Changing a minibinder against an EthD domain protein

The starting design is a 93-residue helical minibinder that rests its second and third helices against a mostly helical patch of its target, an EthD domain-containing protein from Coniochaeta sp. 2T2.1. All structures and binding effects here are computed predictions, not laboratory measurements.

Target sequence: MASSTAPPRPDKIVCSVSLLKRNPAMTLEEFYHHWEHIHAPLVKPWAERFKFVSYLQVHTTEAHKGGEPIGPEAPGTFVLGEYDGVAVIEAPSFEVFAAAFKDEYYVNTIEPDEWRFVDKKVGVLRARGDSKKII

Starting design: MKPEEVMKRVDEEVEEGDKTPEPSQADYLEGLRVDLLRTIEEVEENEGDEEEREQAEKHVENLMKSIIFFVKKNGFSRESVLKIYEEASKEVQ

Predicted structure:
Amino acid sequence: MASSTAPPRPDKIVCSVSLLKRNPAMTLEEFYHHWEHIHAPLVKPWAERFKFVSYLQVHTTEAHKGGEPIGPEAPGTFVLGEYDGVAVIEAPSFEVFAAAFKDEYYVNTIEPDEWRFVDKKVGVLRARGDSKKII
Amino acid sequence: MKPEEVMKRVDEEVEEGDKTPEPSQADYLEGLRVDLLRTIEEVEENEGDEEEREQAEKHVENLMKSIIFFVKKNGFSRESVLKIYEEASKEVQ
């Protein structure tokens, strides 16, 4: 019954992956609280209006920053300890992303809220690509 | 919304603390207050659009819950939070 009433996944989608550092005024718990309970509800109607395919928050909590390896790891494996979260957003195209980030609601509401809980002065590490869903 | 109204809800849900926010924490609290005031205005401006009004009302509640969470977690005194909010109000005027 979890069979989806949601729209089918587009054949071609793109992905933006952003690694975030928290506002230094905040603890990790405060950062995740704001991100999930203030920011995400602001993002949701905007993401729906622009037909984003998904919005995923990865909370790299203290337990995950220094945890035991999940399995065998190659020499030189790096555990992401200096970042506090990963935002993964999928959309039909980068043109959709470009339009969404120019939108008045993003500029006046979402972007100002990003500055409240994300340390944007130290930068956001970003990767872009084509999204391929295997399962 | 006036500083006293925010502090009334804080008083109902949070035990009195004895800590003073650091400047960066005070900035964060002030930012949440600014967002709260703006969002309350949005509720009033969207009388004819039930969906937008409902979204704004949920955001008001989310902001208040987050202010309470932050004050409670850090043990801030009511006086120090009230002072921050009163000073921000004067600057807007």

On binder helix 2, Tyr28 lies against target Met26, His34 and Arg116, and Asp35 forms a salt bridge with that arginine. Along helix 3, binder Gln55, His59 and Leu63 meet target Pro45, Leu42 and Ile38 respectively. Further on, binder Ser66, Phe69, Phe70, Lys73 and Asn74 cover the area around target Glu29, Glu30 and His33. Each candidate makes changes to the binder and is compared with the template, the best design so far.

1. Problem: What does p.Leu32Asp do in helix 2? Solution: Predicted affinity is far lower. Leu32 only grazes target His34, Ile38 and Arg116, yet with aspartate there the binder cannot be placed reliably. A charge may be costly in this partly nonpolar spot, or the leucine may support the binder's own fold.

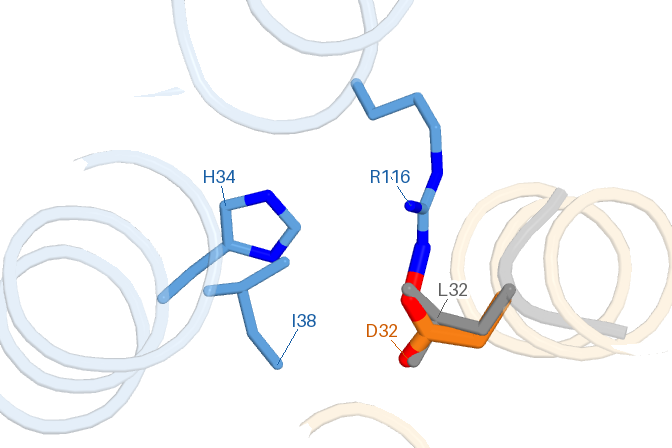
Position 32 with p.Leu32Asp near target His34, Ile38 and Arg116, showing the old side chain in gray, the new one in orange and target residues in blue. The close-ups each come from a single predicted structure, whose polar contacts are dashed; the text counts only contacts that most of the models share.

2. Problem: How does p.Tyr28Gln/p.Asp35Leu fare? Solution: It is expected to be a much weaker binder, with no dependable placement. Glutamine lacks the ring that lies against target Met26, His34 and Arg116, and leucine cannot form the salt bridge to Arg116. Either loss could be responsible.

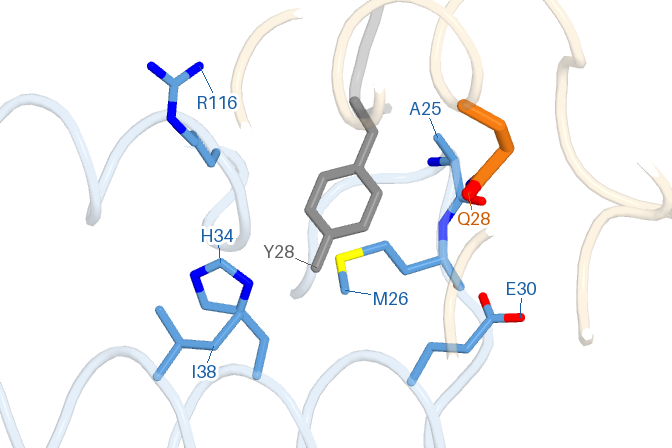
The p.Tyr28Gln change overlaid on the template's pose, near target Met26, His34 and Arg116.

3. Problem: What follows from p.Gly31Tyr/p.Ser66Met? Solution: Predicted binding is greatly reduced. In the template, the Gly31 backbone hydrogen-bonds to target Arg116, while Ser66 hydrogen-bonds to target His33 and touches Ile38. The candidate finds no clear position, perhaps because larger side chains crowd these close approaches.

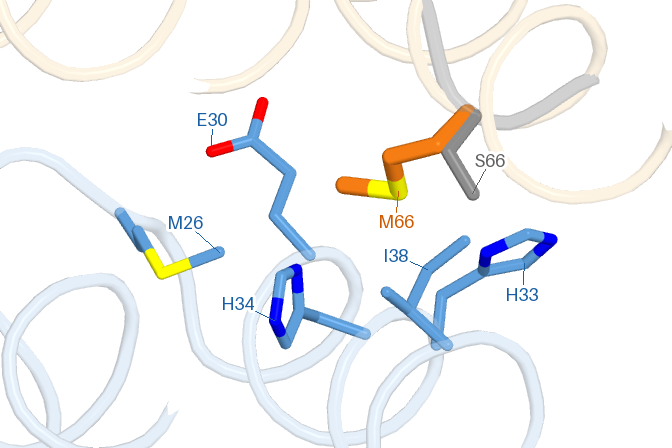
The p.Ser66Met change beside target His33, His34 and Ile38.

4. Problem: What is the effect of p.Asn62Ser/p.Phe69Tyr, both in helix 3? Solution: Predicted affinity falls sharply. Asn62 brushes target His37, Ile38 and Pro41, and Phe69 rests against target Glu29, Glu30 and His33. Both changes are chemically modest, and these contacts do not explain why the complex becomes uncertain.

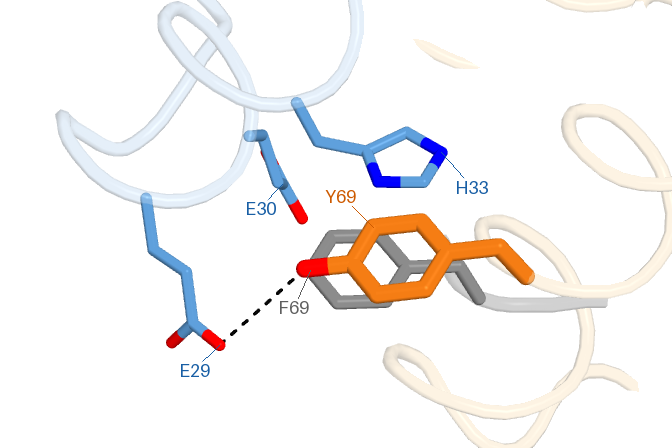
The p.Phe69Tyr change beside target Glu29, Glu30 and His33.

5. Problem: How does p.Tyr28Pro/p.Gln55Leu compare with the template? Solution: A far weaker binder is expected, and its orientation is unresolved. Proline removes the ring and its hydrogen bond to target His34, and may distort helix 2. Leucine might still touch target Pro45, but cannot replace Gln55's hydrogen bond to target Tyr105.

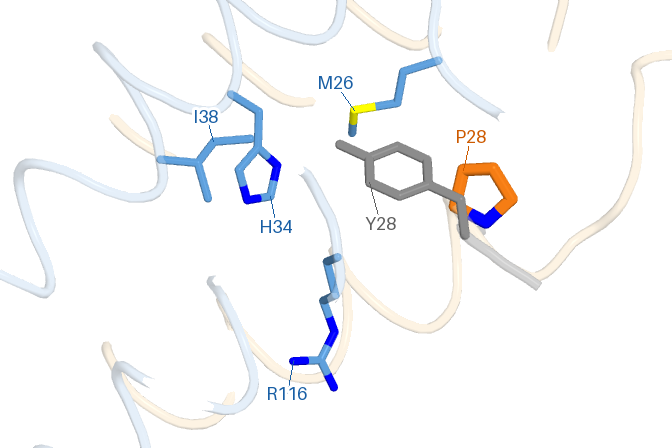
The p.Tyr28Pro change near target Met26, His34 and Arg116.

6. Problem: What happens with p.Gly31Trp/p.Gln55Leu? Solution: Predicted binding is heavily reduced, with no trustworthy arrangement of the complex. Tryptophan adds bulk where the binder backbone approaches target Arg116, and leucine again gives up the hydrogen bond to target Tyr105. Their separate effects are unknown.

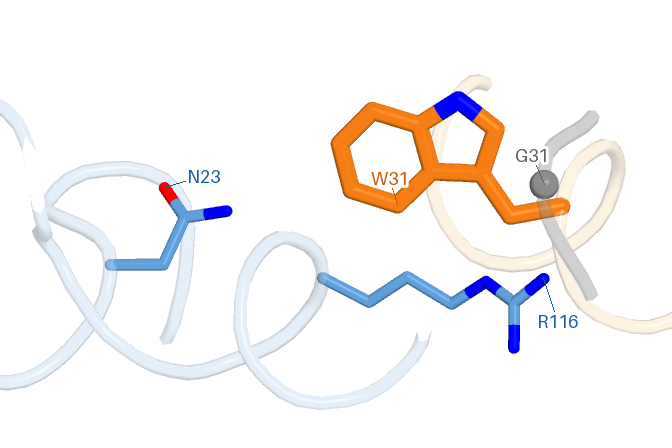
The p.Gly31Trp change near target Asn23 and Arg116.

7. Problem: What does p.His59Asp do in helix 3? Solution: Predicted affinity is much lower, and the binder has no settled position. His59 lies against target Leu42. A short, charged aspartate probably covers that hydrophobic side chain poorly and is costly to shield from water.

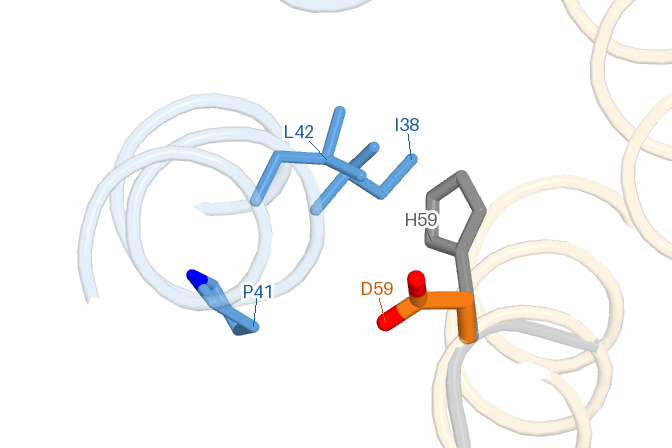
The p.His59Asp change overlaid on the template's pose, near target Ile38, Pro41 and Leu42.

8. Problem: How does p.Leu82Glu/p.Glu87Lys fare in helix 4? Solution: Predicted binding is improved, and this candidate becomes the template. Neither position makes a lasting target contact before or after, so the interface offers no explanation. Glutamate and lysine suit exposed helices, and an effect on the binder's own fold is possible.

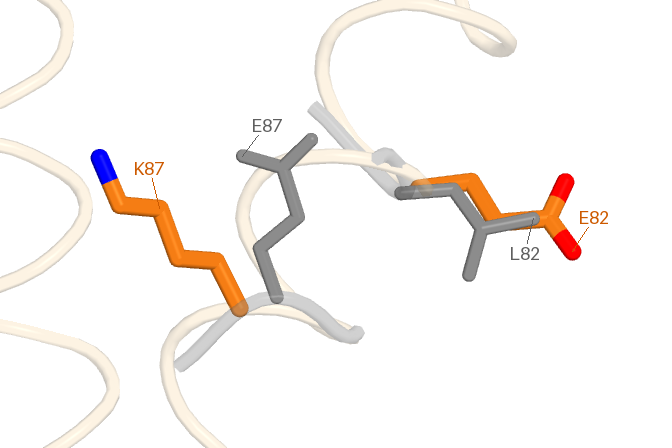
The p.Leu82Glu/p.Glu87Lys changes, with no target residue close enough to show.

9. Problem: What comes of p.Tyr28Trp/p.Asp35Glu? Solution: The candidate is expected to be a much weaker binder and cannot be positioned with confidence. It retains an aromatic ring and a negative charge at the positions that meet target Arg116, but both side chains grow. Size and reach may matter here as well as chemical class.

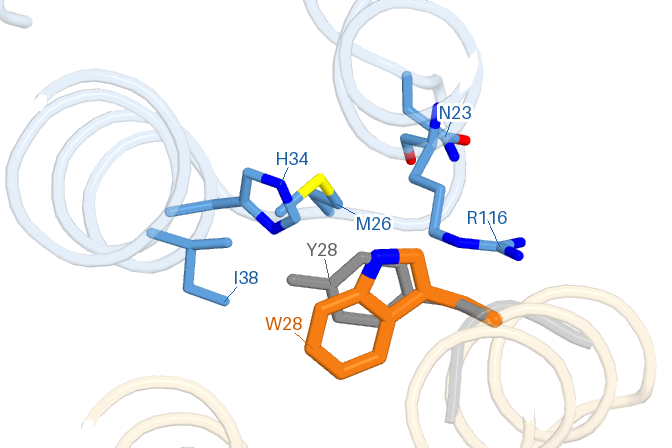
The p.Tyr28Trp change overlaid on the template's pose, near target Met26, His34 and Arg116.

10. Problem: What is the effect of p.Leu32Phe/p.Phe70Trp? Solution: Predicted affinity drops steeply, and no reliable complex emerges. Leu32 lightly contacts target His34, Ile38 and Arg116, while Phe70 leans on target Glu30. Both replacements are bulkier, so either could disturb the interface or the fit between the binder's helices.

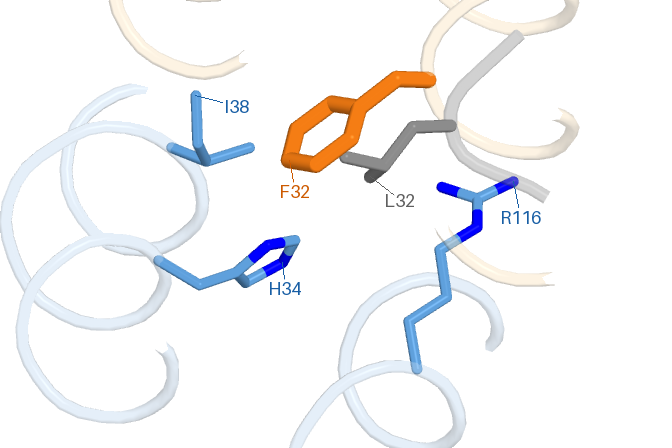
The p.Leu32Phe change near target His34, Ile38 and Arg116.

11. Problem: How does p.Asp35Arg/p.Phe69Leu perform? Solution: Predicted binding is greatly reduced, leaving the placement in doubt. Arginine might pair with target Asp113, which lies near Asp35, but it replaces the salt bridge to target Arg116 with like charges. Leucine also removes the flat ring beside target Glu29, Glu30 and His33.

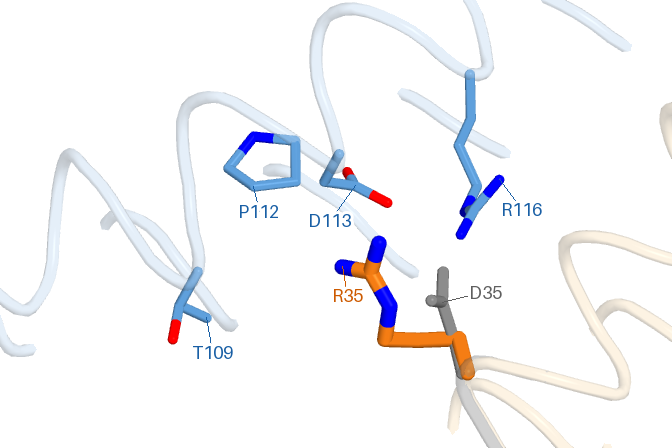
The p.Asp35Arg change overlaid on the template's pose, near target Asp113 and Arg116.

12. Problem: What does p.Tyr28Phe/p.Leu63Asn bring? Solution: Predicted affinity is far lower, without a well-defined complex. Phenylalanine keeps the ring but lacks the hydroxyl for hydrogen bonding to target His34. Asparagine puts a polar group where Leu63 meets hydrophobic target Ile38. Either change, or both, could account for the result.

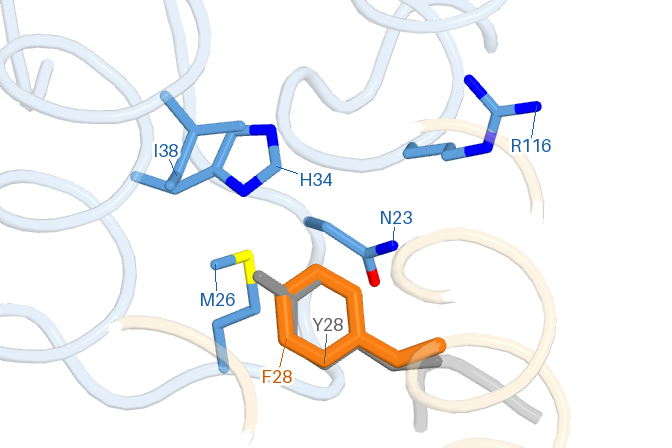
The p.Tyr28Phe change near target Met26, His34 and Arg116.

13. Problem: What follows from p.Val10Ile/p.Arg33Gln, in helices 1 and 2? Solution: This candidate is expected to be a stronger binder and takes over as the template. Neither the old nor the new residues consistently touch the target, so contacts do not explain the gain. Slightly more bulk at position 10 or the loss of a charge at 33 might favor the binder's fold.

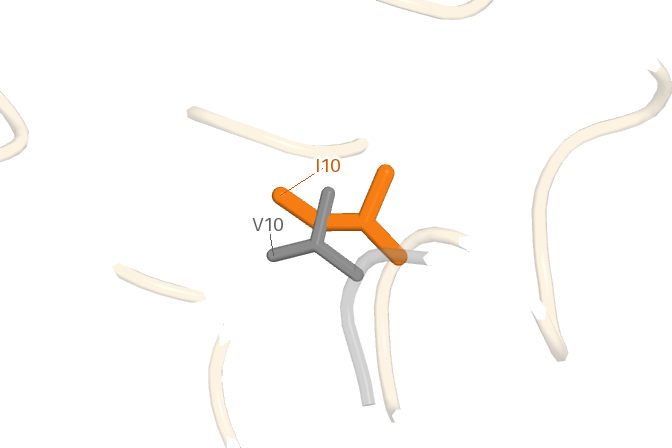
The p.Val10Ile change, with no target residue within drawing range.

14. Problem: How does p.Ser24Ile/p.Phe69Asn compare? Solution: Predicted binding is much reduced. Ile24 keeps serine's contact with target Ala25 and adds Pro24, and binder Asn62 gains a hydrogen bond to the backbone of target His37. However, Asn69 only skims target His33, where phenylalanine also covered Glu29 and Glu30. Binder Lys73 no longer lies against those glutamates and loses a hydrogen bond to target Thr27, suggesting that this end of helix 3 loosens.

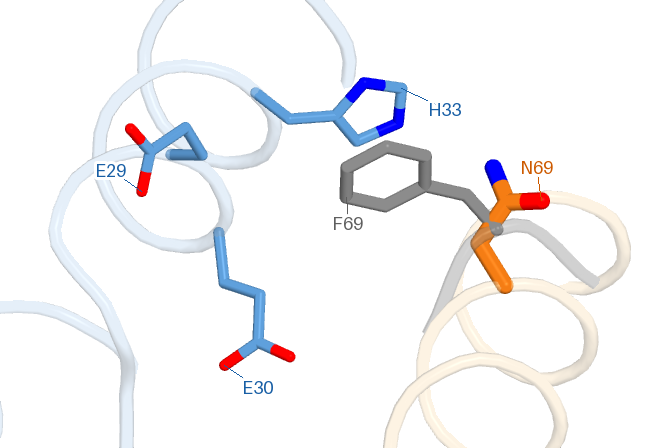
The p.Phe69Asn change beside target Glu29, Glu30 and His33.

15. Problem: What happens with p.Asp35Val/p.His59Leu? Solution: A far weaker binder is expected, with no convincing placement. Valine cannot form the salt bridge to target Arg116 and is less suited to helices than many side chains. Leucine seems a reasonable partner for target Leu42, but its own effect is not isolated.

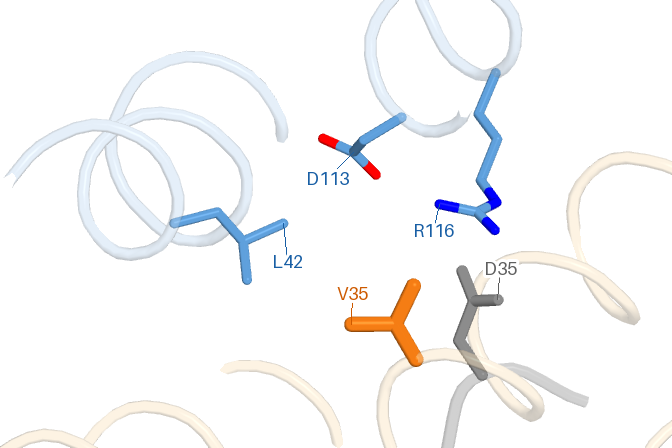
The p.Asp35Val change near target Leu42, Asp113 and Arg116.

16. Problem: What is the effect of p.Gly31Asn/p.Phe69Tyr? Solution: Predicted affinity is lower. Asn31 sits against target Arg116, which glycine only brushes in this template, but binder Asp35 loses its close packing with that arginine. Tyr69 keeps target Glu30 and His33 while losing Glu29. The new contact apparently does not make up for those lost.

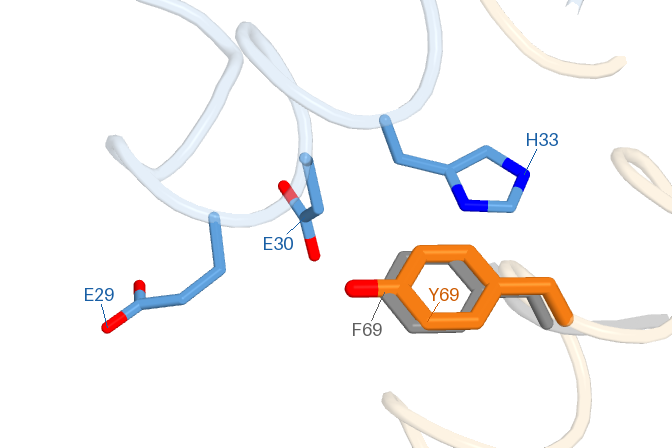
The p.Phe69Tyr change with target Glu29, Glu30 and His33.

17. Problem: How does p.Asn62Lys/p.Phe69Lys fare? Solution: Predicted binding is severely reduced, and the binder's position is uncertain. Lys62 puts a long, charged chain where asparagine skirts target His37, Ile38 and Pro41. Lys69 could in principle pair with target Glu29 or Glu30, but it lacks the ring that rests against them and His33.

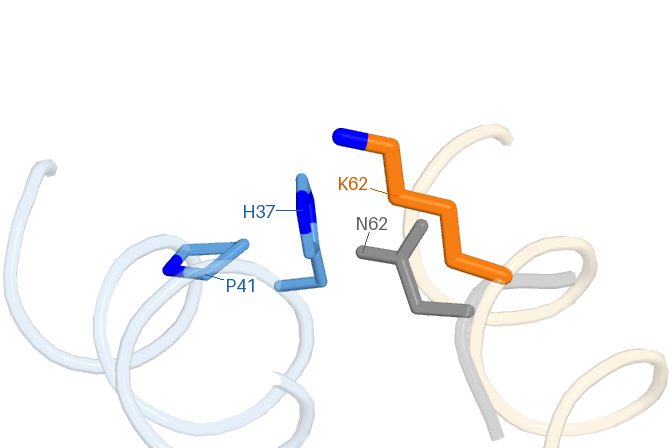
The p.Asn62Lys change near target His37 and Pro41.

18. Problem: What does p.Ser24Gly do in helix 2? Solution: Predicted affinity is higher, and the candidate becomes the template. Serine rests against target Ala25, whereas glycine makes only a glancing contact. Less contact does not itself explain the gain, though removing the side chain may ease the fit beside this target loop.

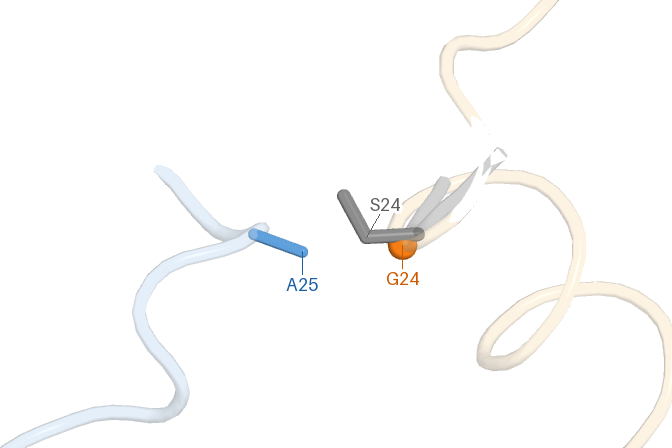
The p.Ser24Gly change beside target Ala25.

The best design overall carries p.Val10Ile/p.Ser24Gly/p.Arg33Gln/p.Leu82Glu/p.Glu87Lys. It is expected to be a much stronger binder than the starting design, and its interface is modelled with confidence.

Final design: MKPEEVMKRIDEEVEEGDKTPEPGQADYLEGLQVDLLRTIEEVEENEGDEEEREQAEKHVENLMKSIIFFVKKNGFSRESVEKIYEKASKEVQ

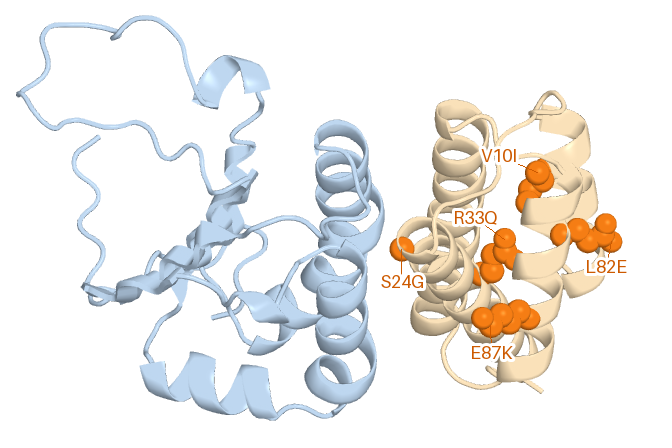
The whole final complex, with the target in pale blue, the binder in pale orange and side chains that differ from the start as orange spheres.

What does this target want from a binder? The predictions favor keeping the main contact residues. On helix 2, these are Tyr28, an aromatic ring with a hydrogen bond to target His34, and Asp35, a short acid paired with target Arg116. On helix 3, Gln55 and Ser66 supply hydrogen bonds to target Tyr105 and His33, while His59 and Leu63 cover target Leu42 and Ile38. Around target Glu29 and Glu30, the rings of binder Phe69 and Phe70 provide broad contact. Binder Lys73 forms a salt bridge with target Glu30 and a hydrogen bond to target Thr27, and binder Asn74 also hydrogen-bonds to that glutamate.

The predictions most directly argue against aspartate at binder positions 32 and 59, and for glycine over serine at 24. They also discourage adding bulk at 31 or replacing Tyr28, Asp35 or Phe69, even with similar residues, although those changes only appear in pairs. The predicted gains come from the edge of the interface and from positions away from it, with the central side chains left intact.